The target was a nucleotidyltransferase domain-containing protein from Eubacteriales.

Target sequence: MHSNKLVGDGKLDPLLEELKNELQKVYGSHLRSIILFGSYARGDYDPESDIDIMVLVDLDDAGQRQFSNALVEKVADIFIKYGVLISVIDSNYKDFNSRASYVPFYKNVIREGVVVYAV

Starting nanobody, numbered sequentially along the chain: QVQLQESGGGLVQAGGSLRLSCTASGRTERIVLYGWFRQAPGKEREFVATVNLLLATTDYADSVKGRFTISRDNAKNTVYLQMNSLKPEDTAVYYCAATERMLAISDGEYDYWGQGTQVTVSS

The two are predicted to dock like this:
Amino acid sequence: MHSNKLVGDGKLDPLLEELKNELQKVYGSHLRSIILFGSYARGDYDPESDIDIMVLVDLDDAGQRQFSNALVEKVADIFIKYGVLISVIDSNYKDFNSRASYVPFYKNVIREGVVVYAV
Amino acid sequence: QVQLQESGGGLVQAGGSLRLSCTASGRTERIVLYGWFRQAPGKEREFVATVNLLLATTDYADSVKGRFTISRDNAKNTVYLQMNSLKPEDTAVYYCAATERMLAISDGEYDYWGQGTQVTVSS
């Protein structure tokens, strides 16, 4: 059964909502999407699994680097609070969309992804 | 909590056209995938069309390709199904559906559903 929750029983909803709010503070209007993928999106995670997150932004590589420290700080804060590591990959939203059909990693994110936020 | 409201159904002659609308409200920031399904009396609900608003991609059931077009109005959180060259076999209740998933075709993959709108195609 596919759930209308981001993760099975909804235990991650508070974490994912806080992540969304913090990433909105980091990126402001540059934030386009937050996508959950990997074992948590599939529902086959174990206690050692990271939460895998793709963040799509309307920033090029240089712009993304300007926000790297703030991003790392927010991910660390969530780890301290919730005890679960978040593996975050940020990418340009146009690059993601244009390459989605042939980059194996992006295809995988699309196949299994669950949207946390999109504009 | 996403709520979907369909409109635009009705009675139309074979060969005619209708446009269905689906307006989404509530926490729509988690939704990029919308679909249309239909159910004729005594039959299982079947997939009609889907649009992914993040990827700008569409997909259609073979039975409606070339006749139906799914689209959106970015300004109003509304998804449309333009139905052309309608046939009596298109008679059904049409449902709008949505999911937080990036990809879905089967009705079990959609979490939010509208109440449905009746489309009747007379011969």
């Amino acid at each position: 059964m596919h759930s209308n929750k981001l993760v099975g029983d909804g235990k991650l909803d508070p974490l994912l909502e806080e992540l969304k709010n913090e990433l909105q503070k980091v990126y402001g209007s540059h934030l386009r999407s937050i996508i959950l993928f990997g074992s948590y999106a599939r529902g086959d995670y174990d206690p050692e699994s990271d939460i895998d997150i793709m963040v799509l932004v309307d920033l090029d590589d240089a712009g993304q680097r300007q926000f790297s420290n703030a991003l790392v700080e927010k991910v660390a804060d969530i780890f301290i609070k919730y005890g679960v590591l978040i593996s975050v990959i940020d990418s340009n939203y146009k690059d993601f969309n244009s390459r989605a059909s042939y980059v194996p990693f992006y295809k995988n994110v699309i196949r299994e992804g669950v949207v946390v936020y999109a504009v | 909590q996403v709520q979907l409201q369909e409109s635009g159904g009705g009675l139309v002659q074979a060969g005619g056209s209708l446009r269905l609308s689906c307006t989404a409200s509530g926490r729509t920031e988690r939704i990029v995938l919308y679909g249309w399904f239909r159910q004729a009396p005594g039959k299982e609900r079947e997939f009609v069309a889907t649009v992914n608003l993040l990827l700008a991609t569409t997909d259609y059931a073979d039975s409606v390709k070339g006749r139906f077009t799914i689209s959106r109005d970015n300004a109003k959180n509304t998804v449309y199904l333009q139905m052309n060259s309608l046939k009596p076999e298109d008679t059904a209740v049409y449902y709008c559906a949505a999911t937080e998933r990036m990809l879905a075709i089967s009705d079990g993959e959609y979490d939010y559903w509208g109440q449905g709108t009746q489309v009747t195609v007379s011969s």

All structures and binding outcomes here were predicted rather than measured.

## Design 1: Y112W

Y112W enlarged a CDR3 tyrosine that only grazed target N4. The binder bearing it was predicted to fall far short of the running best, then the starting nanobody. It could not be placed reliably on the target, and so faint an original contact did not explain the loss.

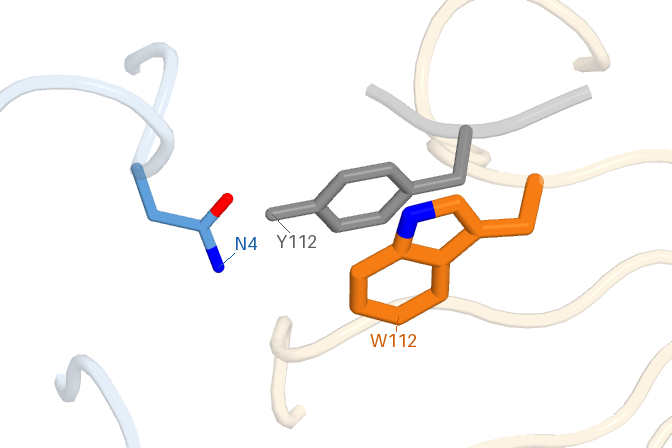
Y112W near target N4, with the old side chain gray, the new one orange and the target blue. Throughout, dashed lines are the polar contacts of just the one model drawn; the discussion ignores those that don't recur across predictions.

## Design 2: R30G

R30G removed a CDR1 arginine that lay against target L6 and V116, formed a salt bridge with E17 and hydrogen-bonded to the V116 backbone. Predicted binding was better than that of the running best, and the change was kept. G30 only brushed target V115 to Y117, while binder E29 settled against target K20. Glycine may have relieved crowding or allowed a backbone shape worth more than the arginine's contacts.

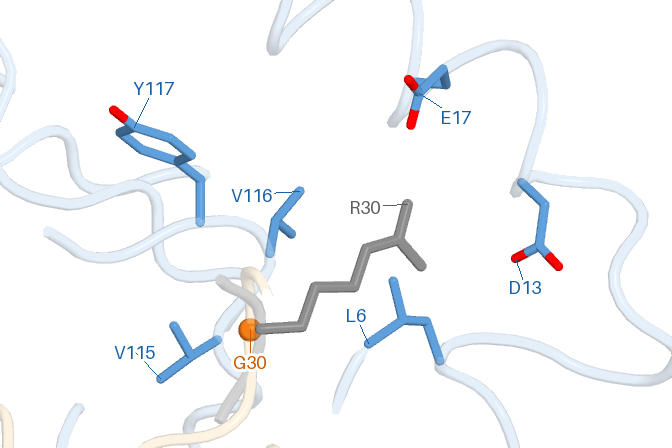
R30G with target L6, E17 and V115 to Y117.

## Design 3: A56E

A56E replaced a CDR2 alanine that had no lasting target contact. Modelled engagement improved, and this became the running best. E56 hydrogen-bonded to target Y93, and binder L54 gained packing and a backbone hydrogen bond with the same tyrosine. The longer, polar side chain probably helped seat CDR2 against that helix.

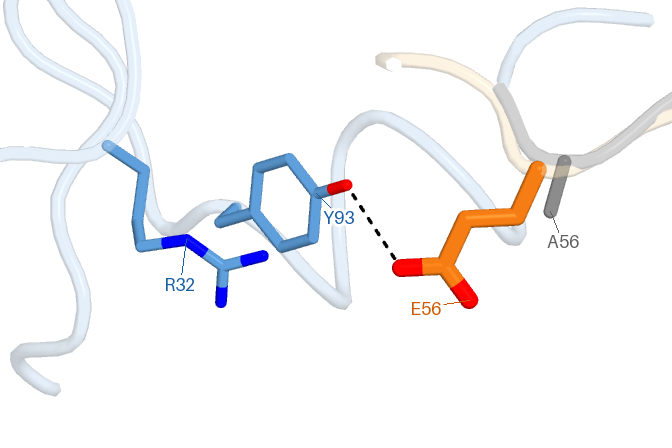
A56E with target R32 and Y93.

## Design 4: L54I

L54I altered a CDR2 leucine that rested on target I35 and Y93, its backbone hydrogen-bonded to Y93 and N97. Once it was introduced, the predicted interaction weakened, so leucine stayed. I54 touched target S33, I35, V115 and A118 and kept the N97 bond, but lost Y93. Branching nearer the backbone apparently suited this site less well.

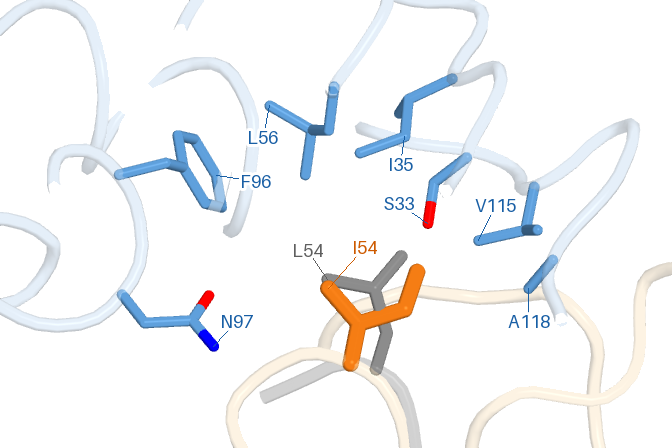
L54I among target S33, I35, N97, V115 and A118.

## Design 5: L54G

L54G removed the same leucine's side chain from between target I35 and Y93. In this variant, the computed interaction was greatly weakened. G54 retained only the backbone bond to target N97, suggesting that the site needed hydrophobic filling as well.

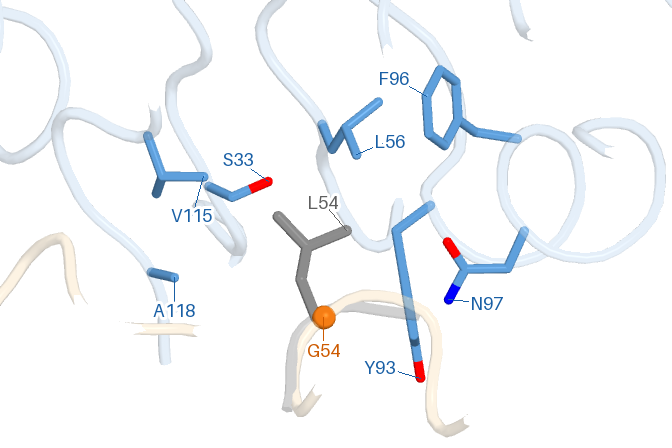
L54G with target Y93, F96, N97 and V115.

## Design 6: D111S

D111S neutralized a CDR3 aspartate with no persistent target contact. Set against the running best, the variant was predicted to be a roughly equivalent binder and was not kept. S111 skimmed target N4, and binder R101 gained hydrogen bonds to the target backbone at A41 and E112. Contact with target F96 passed from binder M102 to L54, all without evident net benefit.

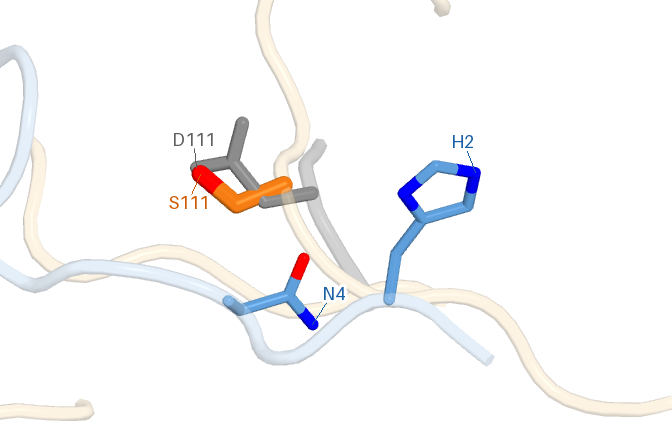
D111S near target H2 and N4.

## Design 7: G30L

G30L put a branched hydrophobic side chain where the CDR1 glycine lightly met target V115 to Y117. In the prediction, this binder badly underperformed the running best. No dependable bound arrangement emerged. Leucine may have crowded the target strand or denied the loop a conformation open to glycine.

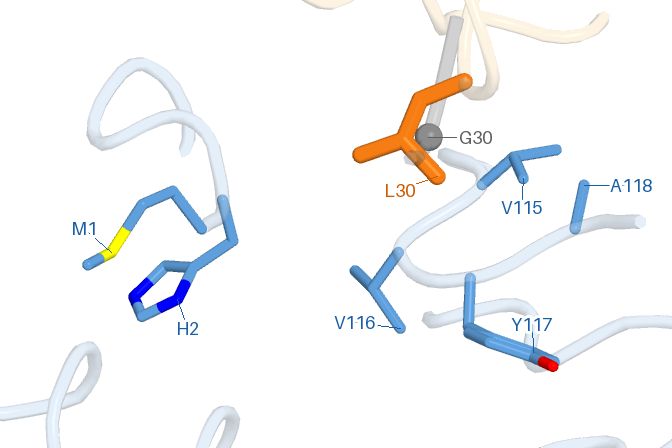
G30L with target M1, H2 and V115 to A118.

## Design 8: I31V+I105P

I31V+I105P changed isoleucines in CDR1 and CDR3, neither in regular contact with the target. Computed binding surpassed that of the running best, and both changes were carried forward. The new residues also stayed off the target, but binder E56 gained a salt bridge with target R32, and binder M102 exchanged target F96 for V109 and G113. The benefit probably came through loop shape, though neither change could be credited alone.

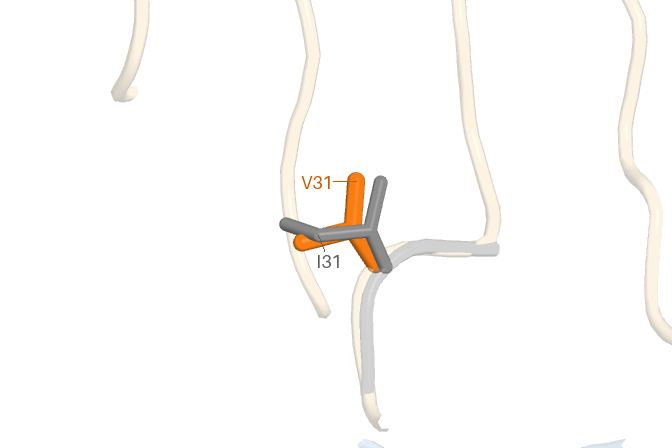
I31V, with no target residue near enough to draw.

## Design 9: V31P+E100Q

V31P+E100Q changed the noncontacting CDR1 valine and a CDR3 glutamate whose backbone paired with that of target V115. Predicted engagement was reduced, and the pair was dropped. Q100 kept the pairing, added a hydrogen bond to the V115 backbone and reached target L6, while P31 stayed clear. However, binder E56 lost target R32 and Y93, and binder L54 lost V115. Either change might have unsettled CDR2.

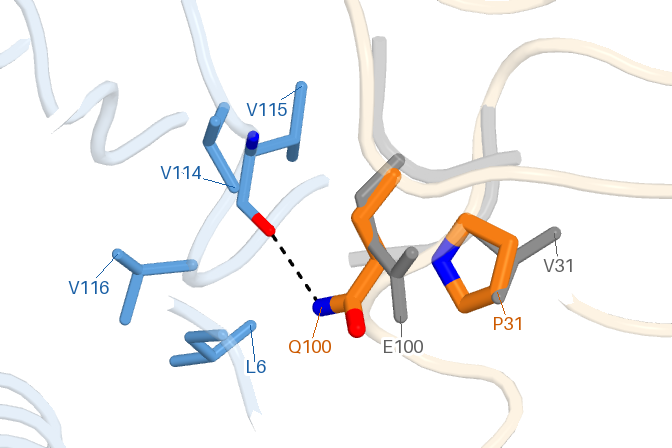
V31P+E100Q with target L6 and V114 to V116.

## Design 10: G30K+L54P

G30K+L54P replaced the CDR1 glycine beside target V115 to Y117 and the CDR2 leucine nestled against target I35, Y93 and V115. With both introduced, the modelled interaction weakened sharply. The binder had no trustworthy placement. Lysine could have hindered CDR1's fit and proline could have distorted the CDR2 backbone, but their effects were not separable.

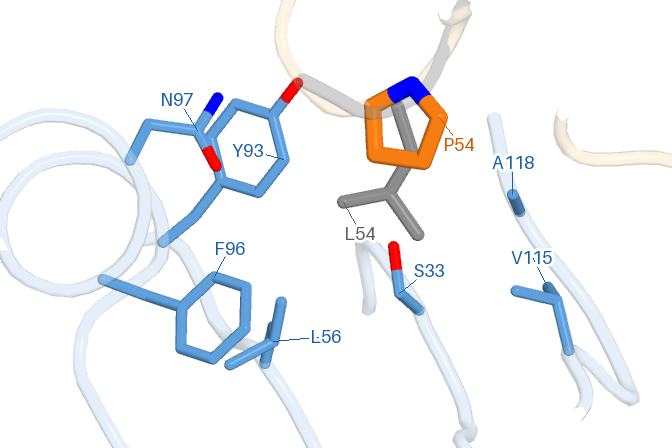
L54P laid onto the earlier design's pose, with target Y93, F96, N97 and V115.

## Design 11: G108Y

G108Y added a ring at a CDR3 position that just reached target H2. The predicted interaction was preserved, and the running best stood. Y108 still only grazed H2, suggesting an exposed position with room for bulk but little to grip.

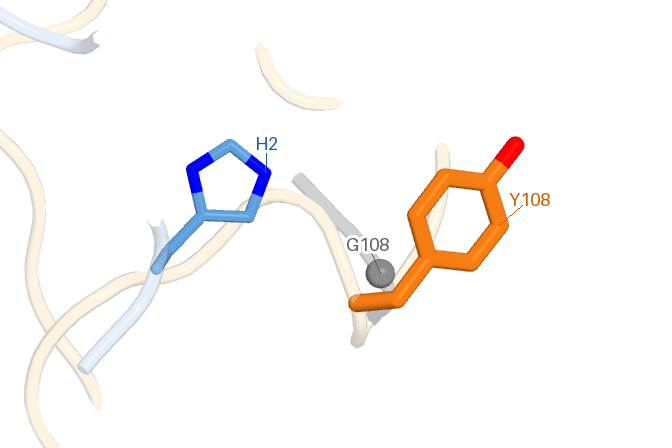
G108Y near target H2.

## Design 12: G30Y

G30Y put an aromatic residue in place of the glycine skirting target V115 to Y117. Against the running best, it was predicted to be a far weaker binder. Y30 hydrogen-bonded to target E17 and leaned on V116, but binder E29 lost its packing with target K20, and binder L54 lost target V115. Accommodating a side chain here seemed again to compromise the surrounding fit.

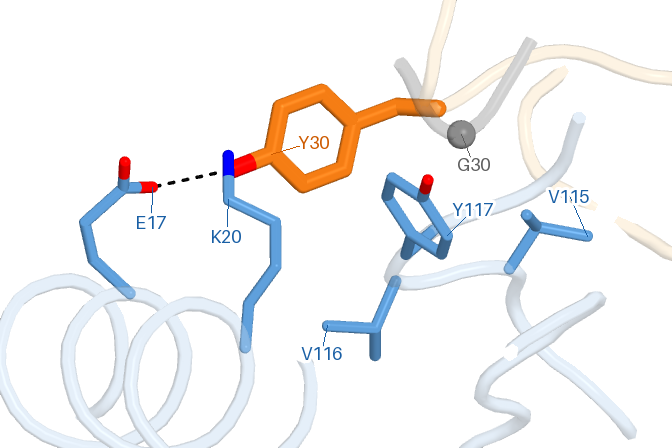
G30Y with target E17, K20 and V115 to Y117.

## Design 13: L54W

L54W enlarged the leucine lying against target I35, Y93 and V115. The resulting binder trailed the running best by a wide predicted margin. W54 spread over a broader target patch, including L56 and F96, and hydrogen-bonded to N97. Yet binder L55 lost target F96, and binder E56 lost target R32 and Y93. The large ring probably displaced its neighbors.

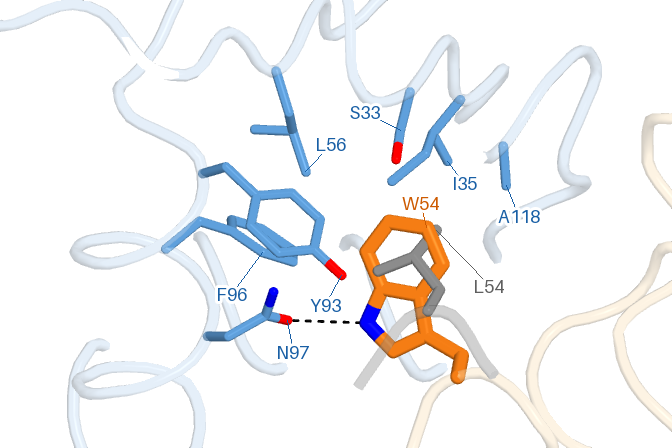
L54W among target I35, L56, Y93, F96 and N97.

## Design 14: L54Y

L54Y placed a polar aromatic where leucine met target I35, Y93 and V115. Predicted binding was far worse than that of the running best. Y54 contacted target Y93 and hydrogen-bonded to N97, but binder L55 and E56 lost the same partners as with tryptophan. This again suggested too much bulk for CDR2 to sit properly.

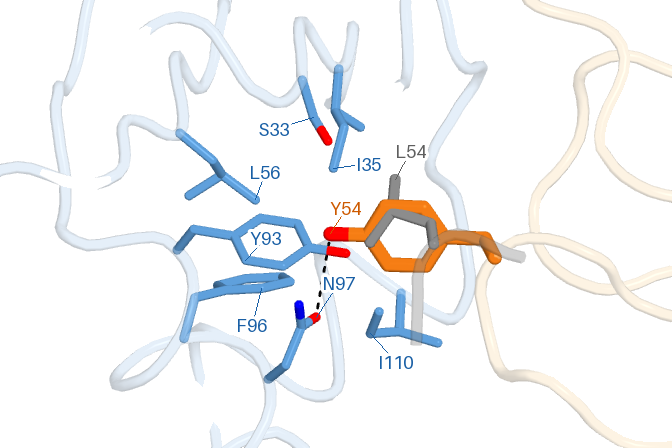
L54Y among target I35, Y93, F96 and N97.

## Design 15: D111T

D111T replaced the CDR3 aspartate that stood clear of the target. Computed engagement was comparable to that of the running best, so aspartate remained. Like serine, threonine made only glancing contact with target N4, suggesting that charge mattered little here.

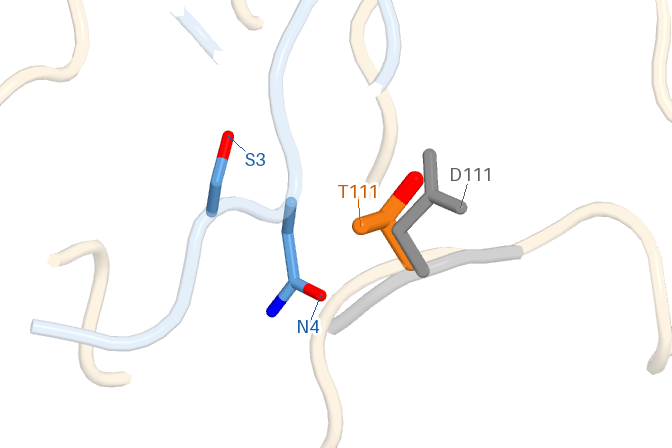
D111T near target S3 and N4.

## Design 16: L103W

L103W enlarged a CDR3 leucine resting on target R111. After this change, the predicted interaction persisted essentially unaltered, and leucine was retained. W103 also reached target I110, while binder E56 lost its salt bridge with target R32. This helix surface apparently accepted a ring without rewarding it.

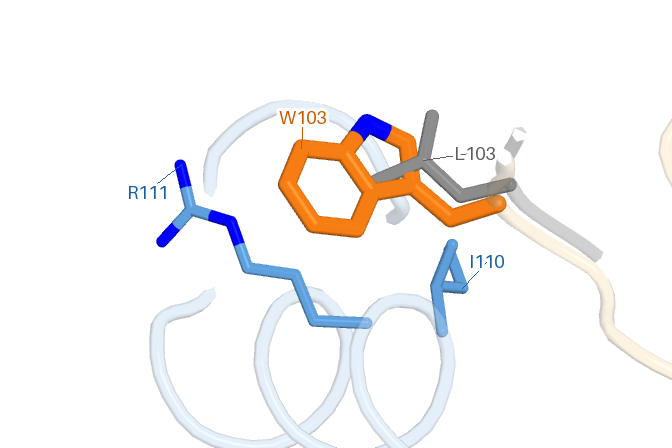
L103W with target I110 and R111.

## Design 17: E100I+E109P

E100I+E109P replaced two CDR3 glutamates, the first backbone-paired with target V115 and the second without a stable contact. In this variant, the modelled interaction was severely weakened. I100 kept the pairing and touched target L6 and V114, while P109 stayed off the target. Binder E56 lost target R32, and binder M102 lost target V109. Altered loop shape was a plausible cause, but neither change could be singled out.

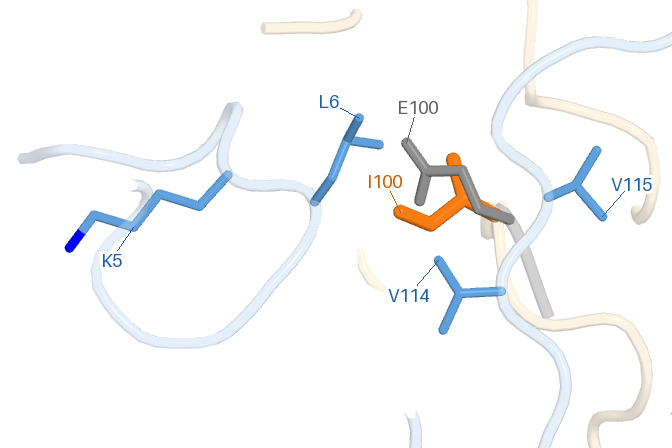
E100I with target K5, L6, V114 and V115.

## Design 18: L103F

L103F put a phenyl ring where the CDR3 leucine met target R111. The variant was predicted to bind about as well as the running best and was not adopted. Like tryptophan, F103 added contact with target I110, so leucine probably already supplied the useful packing.

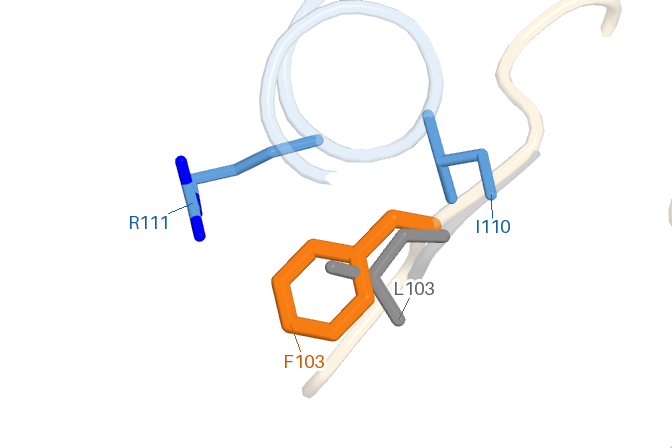
L103F with target I110 and R111.

## What the predictions favored

The overall best was design 8, carrying R30G+I31V+A56E+I105P. Its interface was confidently modelled, and its predicted binding was far better than the starting nanobody's.

Final sequence: QVQLQESGGGLVQAGGSLRLSCTASGRTEGVVLYGWFRQAPGKEREFVATVNLLLETTDYADSVKGRFTISRDNAKNTVYLQMNSLKPEDTAVYYCAATERMLAPSDGEYDYWGQGTQVTVSS

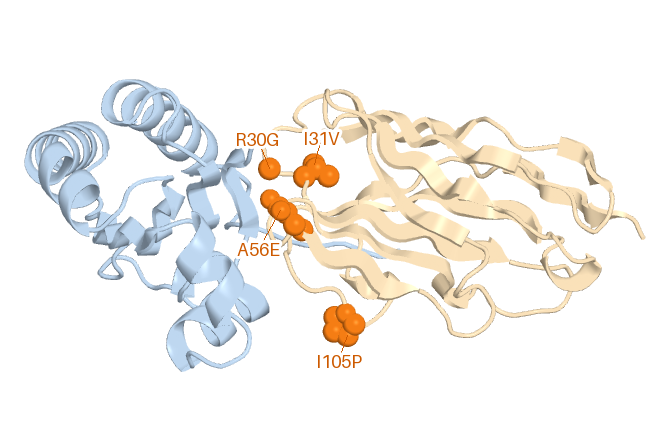
The final complex, with the target pale blue, the binder pale orange and side chains changed by R30G+I31V+A56E+I105P as orange spheres.

The predictions favored a binder covering the target's hydrophobic surface around I35, I110 and V115. Binder V32, L54, L55 and M102 supplied that packing, and E100 paired with the target's V115 backbone. Alongside, binder R27 formed salt bridges with target D13 and E17, and binder E29 with target K20. Of these binder positions, only 54 was varied alone. It favored leucine: isoleucine was worse, and glycine or a large aromatic far worse.

Elsewhere on the binder, the predictions preferred glycine at 30, glutamate at 56 to reach target Y93, and V31 with P105 as a pair. Position 103 accepted leucine or an aromatic, and the changes at 108 and 111 made little difference. They argued against bulk at 30, tryptophan at 112, and the combinations that put proline at 31, 54 or 109. Extra contacts at one residue were a poor guide, especially when its neighbors lost theirs.